The target was the Crinkler effector protein N-terminal domain-containing protein from Serendipita indica.

Target sequence: MASEQNSKFFFADINNPQHVAMVTLSRSDTVGELQHQIQQRRYKDVNPFKIDLFQVDISDEGDLAQKIEEKSKDLGSPLRATYPIYEYYASPPPAKMVHILVRCSASPHDELRDKEEARGRRRPRCEAKKDP

Starting nanobody, numbered sequentially along the chain: EVQLVESGGGLVQAGGSLRLFCAASGFTVSSYYMAWLRQAPGKRREWVALIETDGSTGYADSVKDRFTISRDNAKNTVSLQMNSLKPEDTAIYFCARIENYRWSLWGQGTQVTVSS

Computed backbone of the complex, before any changes:
Amino acid sequence: MASEQNSKFFFADINNPQHVAMVTLSRSDTVGELQHQIQQRRYKDVNPFKIDLFQVDISDEGDLAQKIEEKSKDLGSPLRATYPIYEYYASPPPAKMVHILVRCSASPHDELRDKEEARGRRRPRCEAKKDP
Amino acid sequence: EVQLVESGGGLVQAGGSLRLFCAASGFTVSSYYMAWLRQAPGKRREWVALIETDGSTGYADSVKDRFTISRDNAKNTVSLQMNSLKPEDTAIYFCARIENYRWSLWGQGTQVTVSS
Repeated sequence: MASEQNSKFFFADINNPQHVAMVTLSRSDTVGELQHQIQQRRYKDVNPFKIDLFQVDISDEGDLAQKIEEKSKDLGSPLRATYPIYEYYASPPPAKMVHILVRCSASPHDELRDKEEARGRRRPRCEAKKDP
Repeated sequence: EVQLVESGGGLVQAGGSLRLFCAASGFTVSSYYMAWLRQAPGKRREWVALIETDGSTGYADSVKDRFTISRDNAKNTVSLQMNSLKPEDTAIYFCARIENYRWSLWGQGTQVTVSS
């Protein structure tokens, strides 16, 4: 029985490119569910609407972090949350590759948080967890 | 010129069968993953069936065990055999090519109408 099988999606944060992580979803689920799973995995303290996802094709060969940094300078439009994943990933994406880049975005709320940061709070809310 | 042309659509009674065909020009279907999708009025286009380069197939749960995707490499076509048709299967059916796990080419579609 080979119907709506789950696919693995590898993602990395643009600002923390050495930390590749994975979520597993059906391609019939929406990008919004993908956003939710990524948020739960690495961005628990971030409003999901602050997380933009970008489709990429970055081989995990050679200097992955440098490849991610270079690609982040020329991203297309973010994936649309109401679309099914298969609109972007027509078949299961291959292993040994980063499929999604994540960019945390600021909101009007963050202007007030930026004033608190100027007073001595150093961590931005959109920081992905780092490996040791 | 690279294109996909669907055919075989029409009006059919519920419980009946229909076979759709997708003819490819300008490329070899066996070199790509190929798919059928459908779009009912007022709904978004949904995935129906997929055939991989090695001949492996996949289906949406709504059509599993009723629809069969196949490929004829000699005729350079992909087919969709649709059995036990229901009014819910009424839609425009599209053939599509997949390249690097992304949609890279679409046909114009063929209408299938299932009446009760």

All structures and binding outcomes here were predicted by computer rather than measured.

The first variant combined Tyr33Asp in CDR1 with Glu52Met in CDR2 and was predicted to bind much more tightly than the starting nanobody. Tyr33 had simply rested against target Ser91, whereas aspartate kept that contact and added a hydrogen bond. Glu52 had lacked a steady partner, but the nonpolar methionine lay against the ring of target Pro92. Binder Leu50 also came into contact with Ser91. Both substitutions plausibly suited this target loop, although their contributions could not be separated. The variant became the working design.

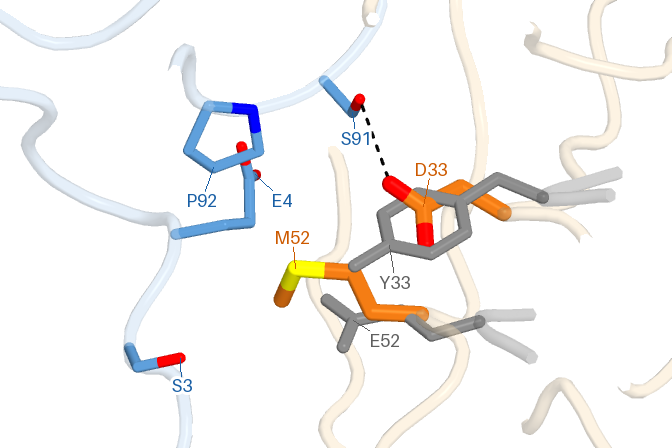
Tyr33Asp and Glu52Met near target Ser91 and Pro92, with old side chains in gray, new ones in orange and target residues in blue. Each close-up shows one of several predicted models, with close polar atoms joined by dashes; the description keeps to bonds found in a majority of the models.

With Met52Tyr and the CDR3 substitution Tyr101His, predicted binding was weaker than for the working design. Tyrosine at 52 only grazed target Pro92. The smaller histidine at 101 kept hydrogen bonds to target Asp57 and Ala90 but no longer reached Val56 or Met97. Binder Asp33 also lost its hold on target Ser91, so the losses extended beyond the substituted sites. Neither change was kept.

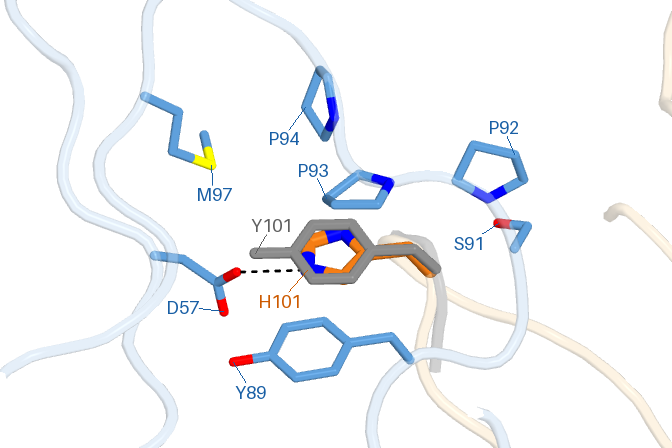
Tyr101His beside target Asp57, Tyr89, Pro93, Pro94 and Met97.

Pairing Leu50Ile with Met52Ser in CDR2 was predicted to be severely damaging. Leucine and methionine had covered target Ser91 and Pro92, and a small polar serine would offer the proline less surface. The variant could not be placed reliably on the target, however, so this explanation remained conjecture.

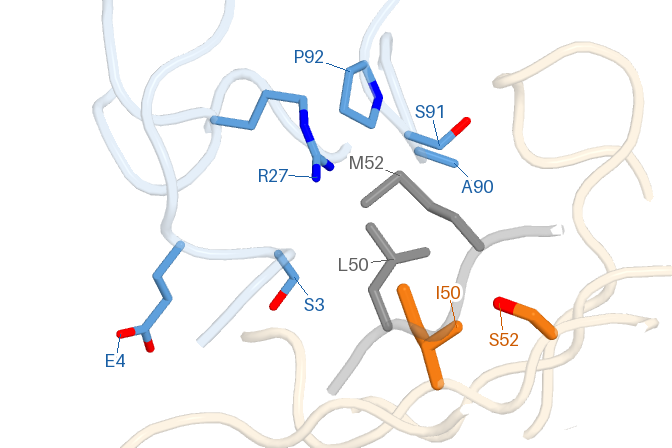
Leu50Ile and Met52Ser with target Ala90, Ser91 and Pro92.

Asp33Asn together with Arg102Tyr in CDR3 was predicted to be tolerated, leaving binding about the same. Asparagine preserved the hydrogen bond to target Ser91, suggesting that position 33 did not need a charge. Tyrosine gave up the salt bridge from Arg102 to target Asp57 but lay against both Gln55 and Asp57. Meanwhile, binder Asn100 replaced Tyr101 as a hydrogen-bond partner of that aspartate, perhaps compensating. The working design was unchanged.

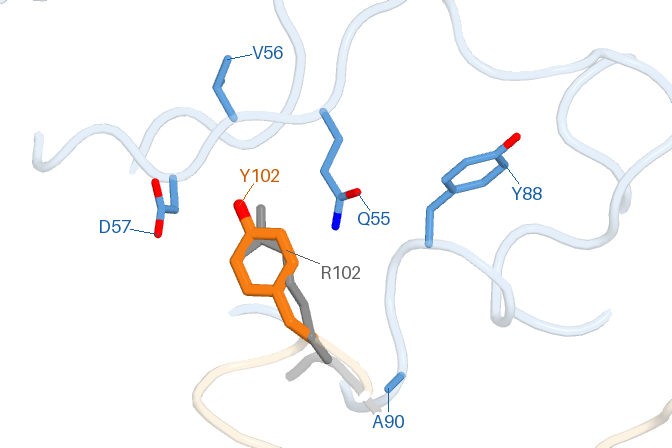
Arg102Tyr beside target Gln55 and Asp57.

The variant carrying Asp33Tyr and Tyr101Asn was expected to be a much weaker binder. Restoring tyrosine at 33 removed that position's hydrogen bond to target Ser91. Asparagine at 101 formed new hydrogen bonds to target Ala90 and Ser91, but lost those to Val56 and Asp57, along with the packing against Pro93, Pro94 and Met97. The added polar contacts apparently could not make up for these losses.

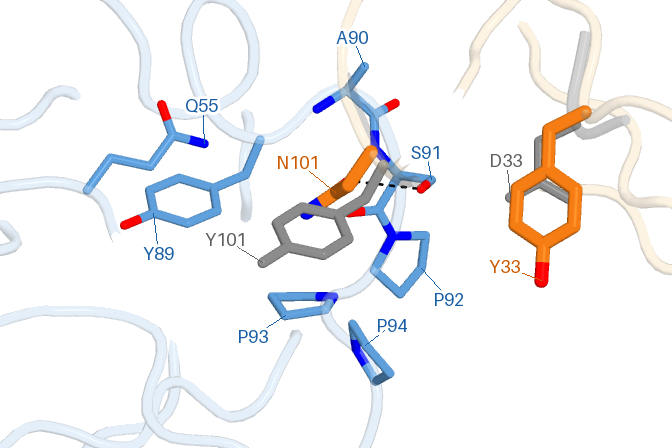
Tyr101Asn and Asp33Tyr along the target loop from Tyr89 to Pro94.

Predicted binding was also much weaker with Asp33Arg and Arg102Ser. No dependable model of the complex emerged, so the new contacts were unknown. On chemical grounds, serine could not reproduce the salt bridge to target Asp57, and a long arginine may have fitted poorly where aspartate had bonded to target Ser91.

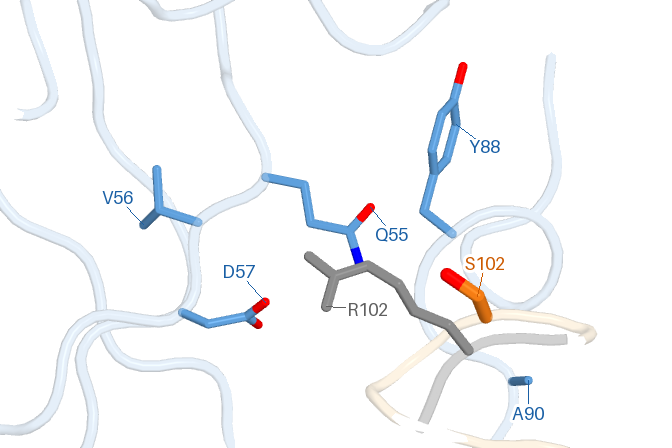
Arg102Ser, laid onto the working design's pose, near target Gln55 and Asp57.

Gly58Tyr in CDR2, combined with Tyr101Val, was predicted to be advantageous. Glycine had only brushed target Glu4, whereas the tyrosine ring settled against Gln5 and Pro92. Valine at 101 gave up the contacts with target Val56, Asp57, Pro94 and Met97, yet retained packing against Tyr89 and Pro93 and the main-chain hydrogen bond with Ala90. The new surface at 58 may have outweighed those losses, or a compact valine may itself have suited the site. Both substitutions entered the working design, joining Asp33 and Met52.

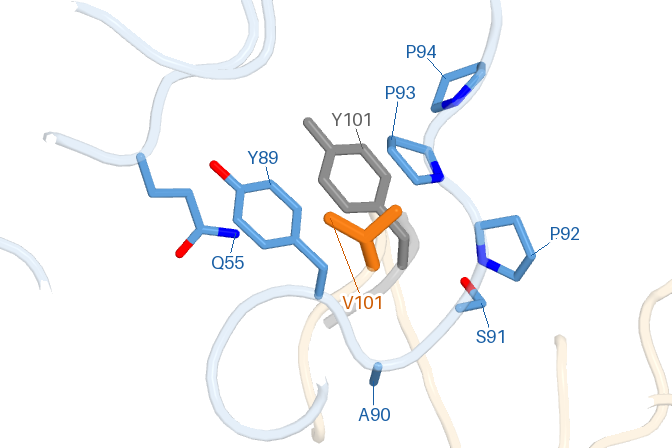
Tyr101Val beside target Tyr89, Ala90 and Pro93.

Against this new working design, Tyr58Met with Tyr59Gln left predicted binding essentially unchanged. Methionine covered target Gln5 and Pro92 as tyrosine had, which suggested that an aromatic ring was not essential at 58. Glutamine at 59 had no steady partner, but Tyr59 had scarcely touched the target, so there was little to lose. The pair was not adopted.

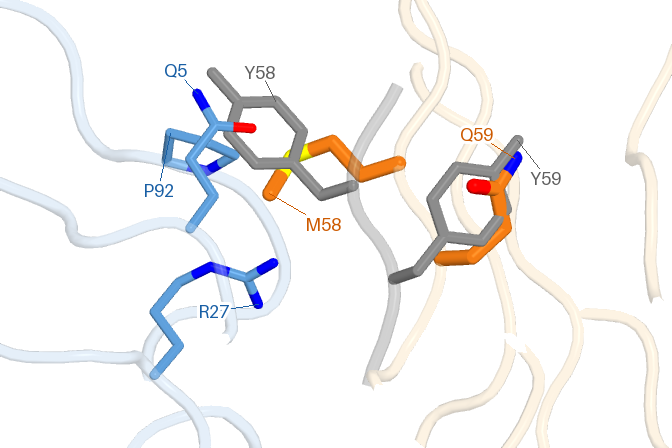
Tyr58Met and Tyr59Gln near target Gln5, Arg27 and Pro92.

A variant with Leu50Tyr and Asn100His was predicted to bind far more weakly. Leu50 had rested on target Ser91, and Asn100 had hydrogen-bonded to target Asp57. Larger rings might have crowded either site, but the modelled complex was too uncertain to show the cause.

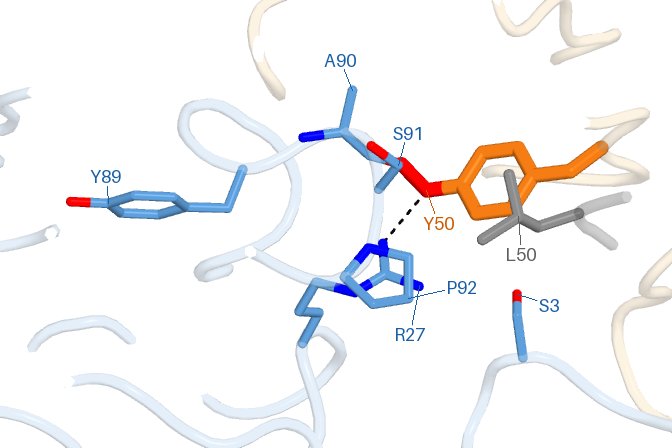
Leu50Tyr with target Arg27, Ala90 and Ser91.

Leu50Ile with Tyr59Thr was predicted to be damaging. Isoleucine, which branches closer to the backbone than leucine, exchanged firm packing on target Ser91 for glancing contacts with Arg27, Ala90 and Ser91. Thr59 gained a main-chain hydrogen bond with target Glu4, and binder Arg45, Trp47 and Met52 also added contacts. That these gains did not suffice hinted that shape mattered at 50, although Tyr59Thr could have shared the blame.

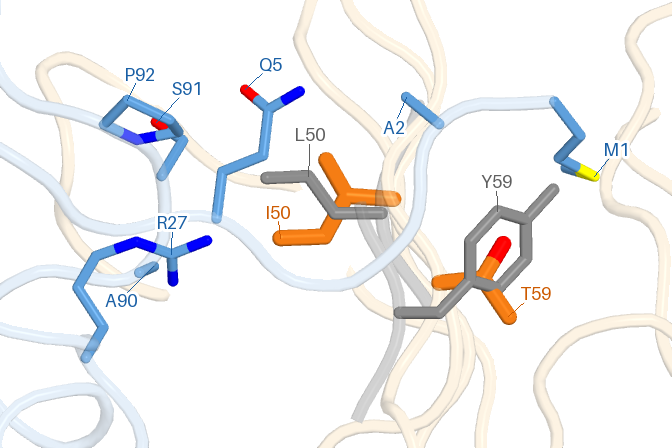
Tyr59Thr and Leu50Ile near target Gln5, Arg27, Ala90 and Ser91.

When Tyr58His was paired with Arg102Met, predicted binding was much weaker. The smaller, more polar histidine lost the packing on target Gln5 and only skimmed Pro92. Uncharged methionine could not form the salt bridge with target Asp57 and made only faint contact with Gln55. Separate parts of the interface thus loosened together.

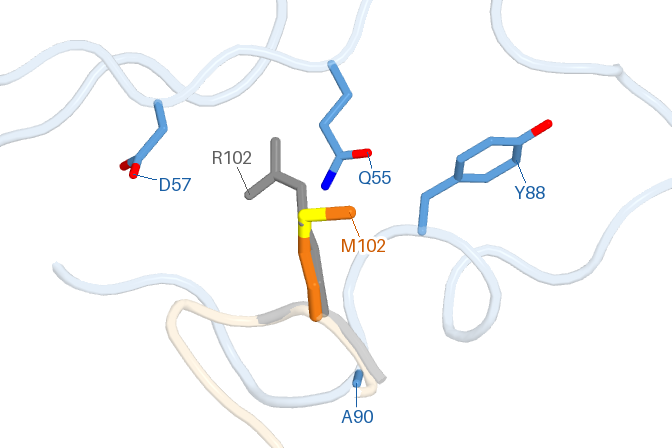
Arg102Met near target Gln55, Asp57, Tyr88 and Ala90.

Tyr59Thr and Asn100Tyr gave a variant that was expected to be a weaker binder. Position 59 stayed at the margin of the interface. Tyrosine at 100 lay against target Asp57, Pro94 and Met97 but sacrificed the asparagine's hydrogen bond to Asp57. Covering a carboxylate without bonding to it can be costly, which may have contributed here.

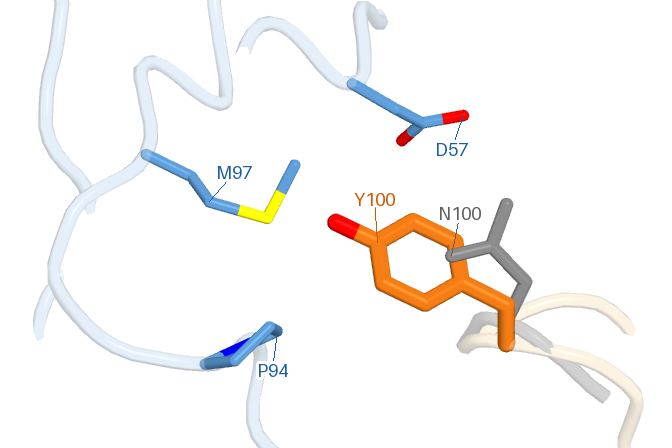
Asn100Tyr beside target Asp57, Pro94 and Met97.

The combination of Tyr58Leu and Arg102Thr was predicted to bind much more weakly. The short threonine made no steady contact where arginine had engaged target Gln55 and Asp57. The nanobody shifted on the target, and Leu58 ended up loosely beside target Ala2, Ser3 and Arg27 instead of on Gln5 and Pro92. Losing an anchor at 102 may have allowed this movement.

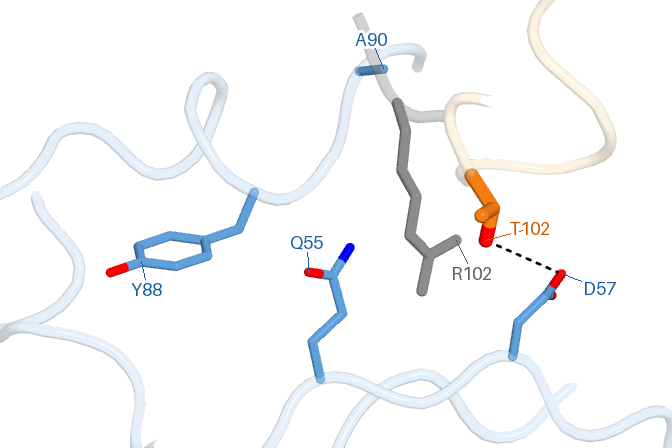
Arg102Thr with target Gln55 and Asp57.

Introducing Leu50Val and Met52Val weakened predicted binding. Both side chains remained nonpolar, but the valines hardly reached target Ser91 and Pro92, where leucine and methionine had fitted closely. New contacts from binder Trp47 and Tyr59 did not offset the change. Hydrophobicity without sufficient reach seemed inadequate for this pair of positions.

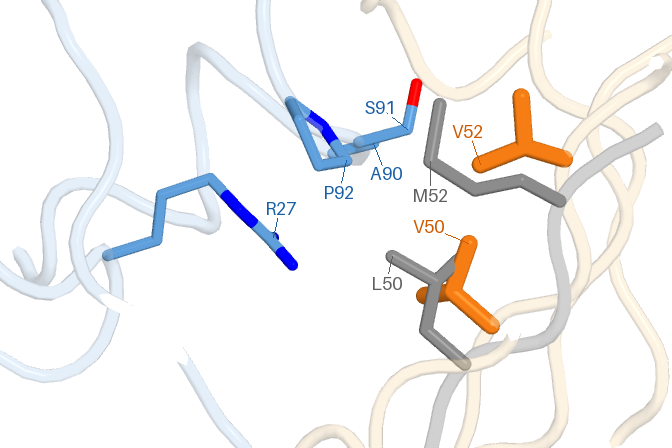
Leu50Val and Met52Val near target Arg27, Ala90, Ser91 and Pro92.

With Tyr58Leu and Val101Leu, the nanobody was predicted to bind more weakly. Leu58 still met target Gln5 and Pro92, while Leu101 kept the valine's contacts with target Tyr89, Ala90 and Pro93 and added Pro94. The contacts therefore did not explain the outcome, and the working design was retained.

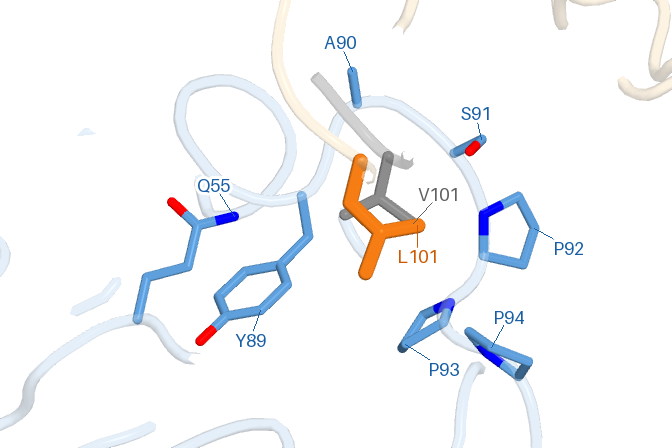
Val101Leu beside target Tyr89, Ala90, Pro93 and Pro94.

The best design overall carried Tyr33Asp, Glu52Met, Gly58Tyr and Tyr101Val. Its interface was modelled with confidence, and it was predicted to bind much more tightly than the starting nanobody.

Final sequence: EVQLVESGGGLVQAGGSLRLFCAASGFTVSSYDMAWLRQAPGKRREWVALIMTDGSTYYADSVKDRFTISRDNAKNTVSLQMNSLKPEDTAIYFCARIENVRWSLWGQGTQVTVSS

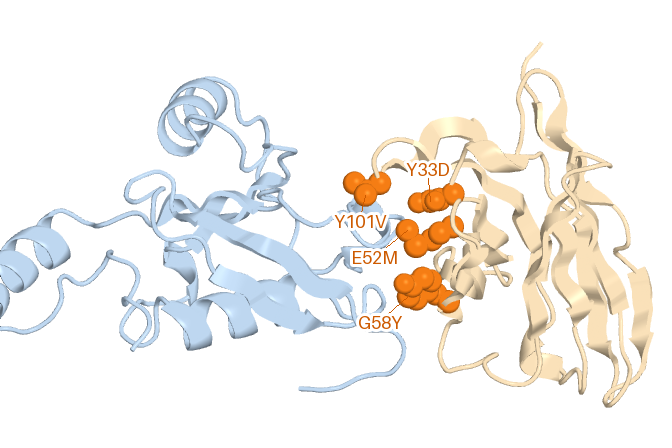
The whole final complex, with the target in pale blue, the binder in pale orange and the side chains that differ from the start as orange spheres.

The predictions favored a binder that closely covered the target loop from Tyr89 to Pro93. This meant a short hydrogen-bonding residue at binder position 33, aspartate or perhaps asparagine, to engage target Ser91, with leucine at 50 alongside it. Over target Pro92, they favored methionine at 52 and tyrosine or methionine at 58. In CDR3, valine at 101 sufficed to meet target Tyr89 and Pro93 while its backbone bonded to Ala90. Binder Asn100 and Arg102 supplied polar partners for target Asp57, although tyrosine at 102 was tolerated in one pairing. Binder Trp47 and Trp103, never substituted, held target Tyr86.

Because substitutions always came in pairs, the warnings about individual residues remained inferences. The predictions disfavored variants with bulky residues at 33, β-branched or aromatic residues at 50, short or aromatic residues at 52, histidine or leucine at 58, and threonine at 59. In CDR3, they argued against rings at 100, against histidine, asparagine or leucine at 101, and against side chains at 102 that let go of target Gln55 and Asp57.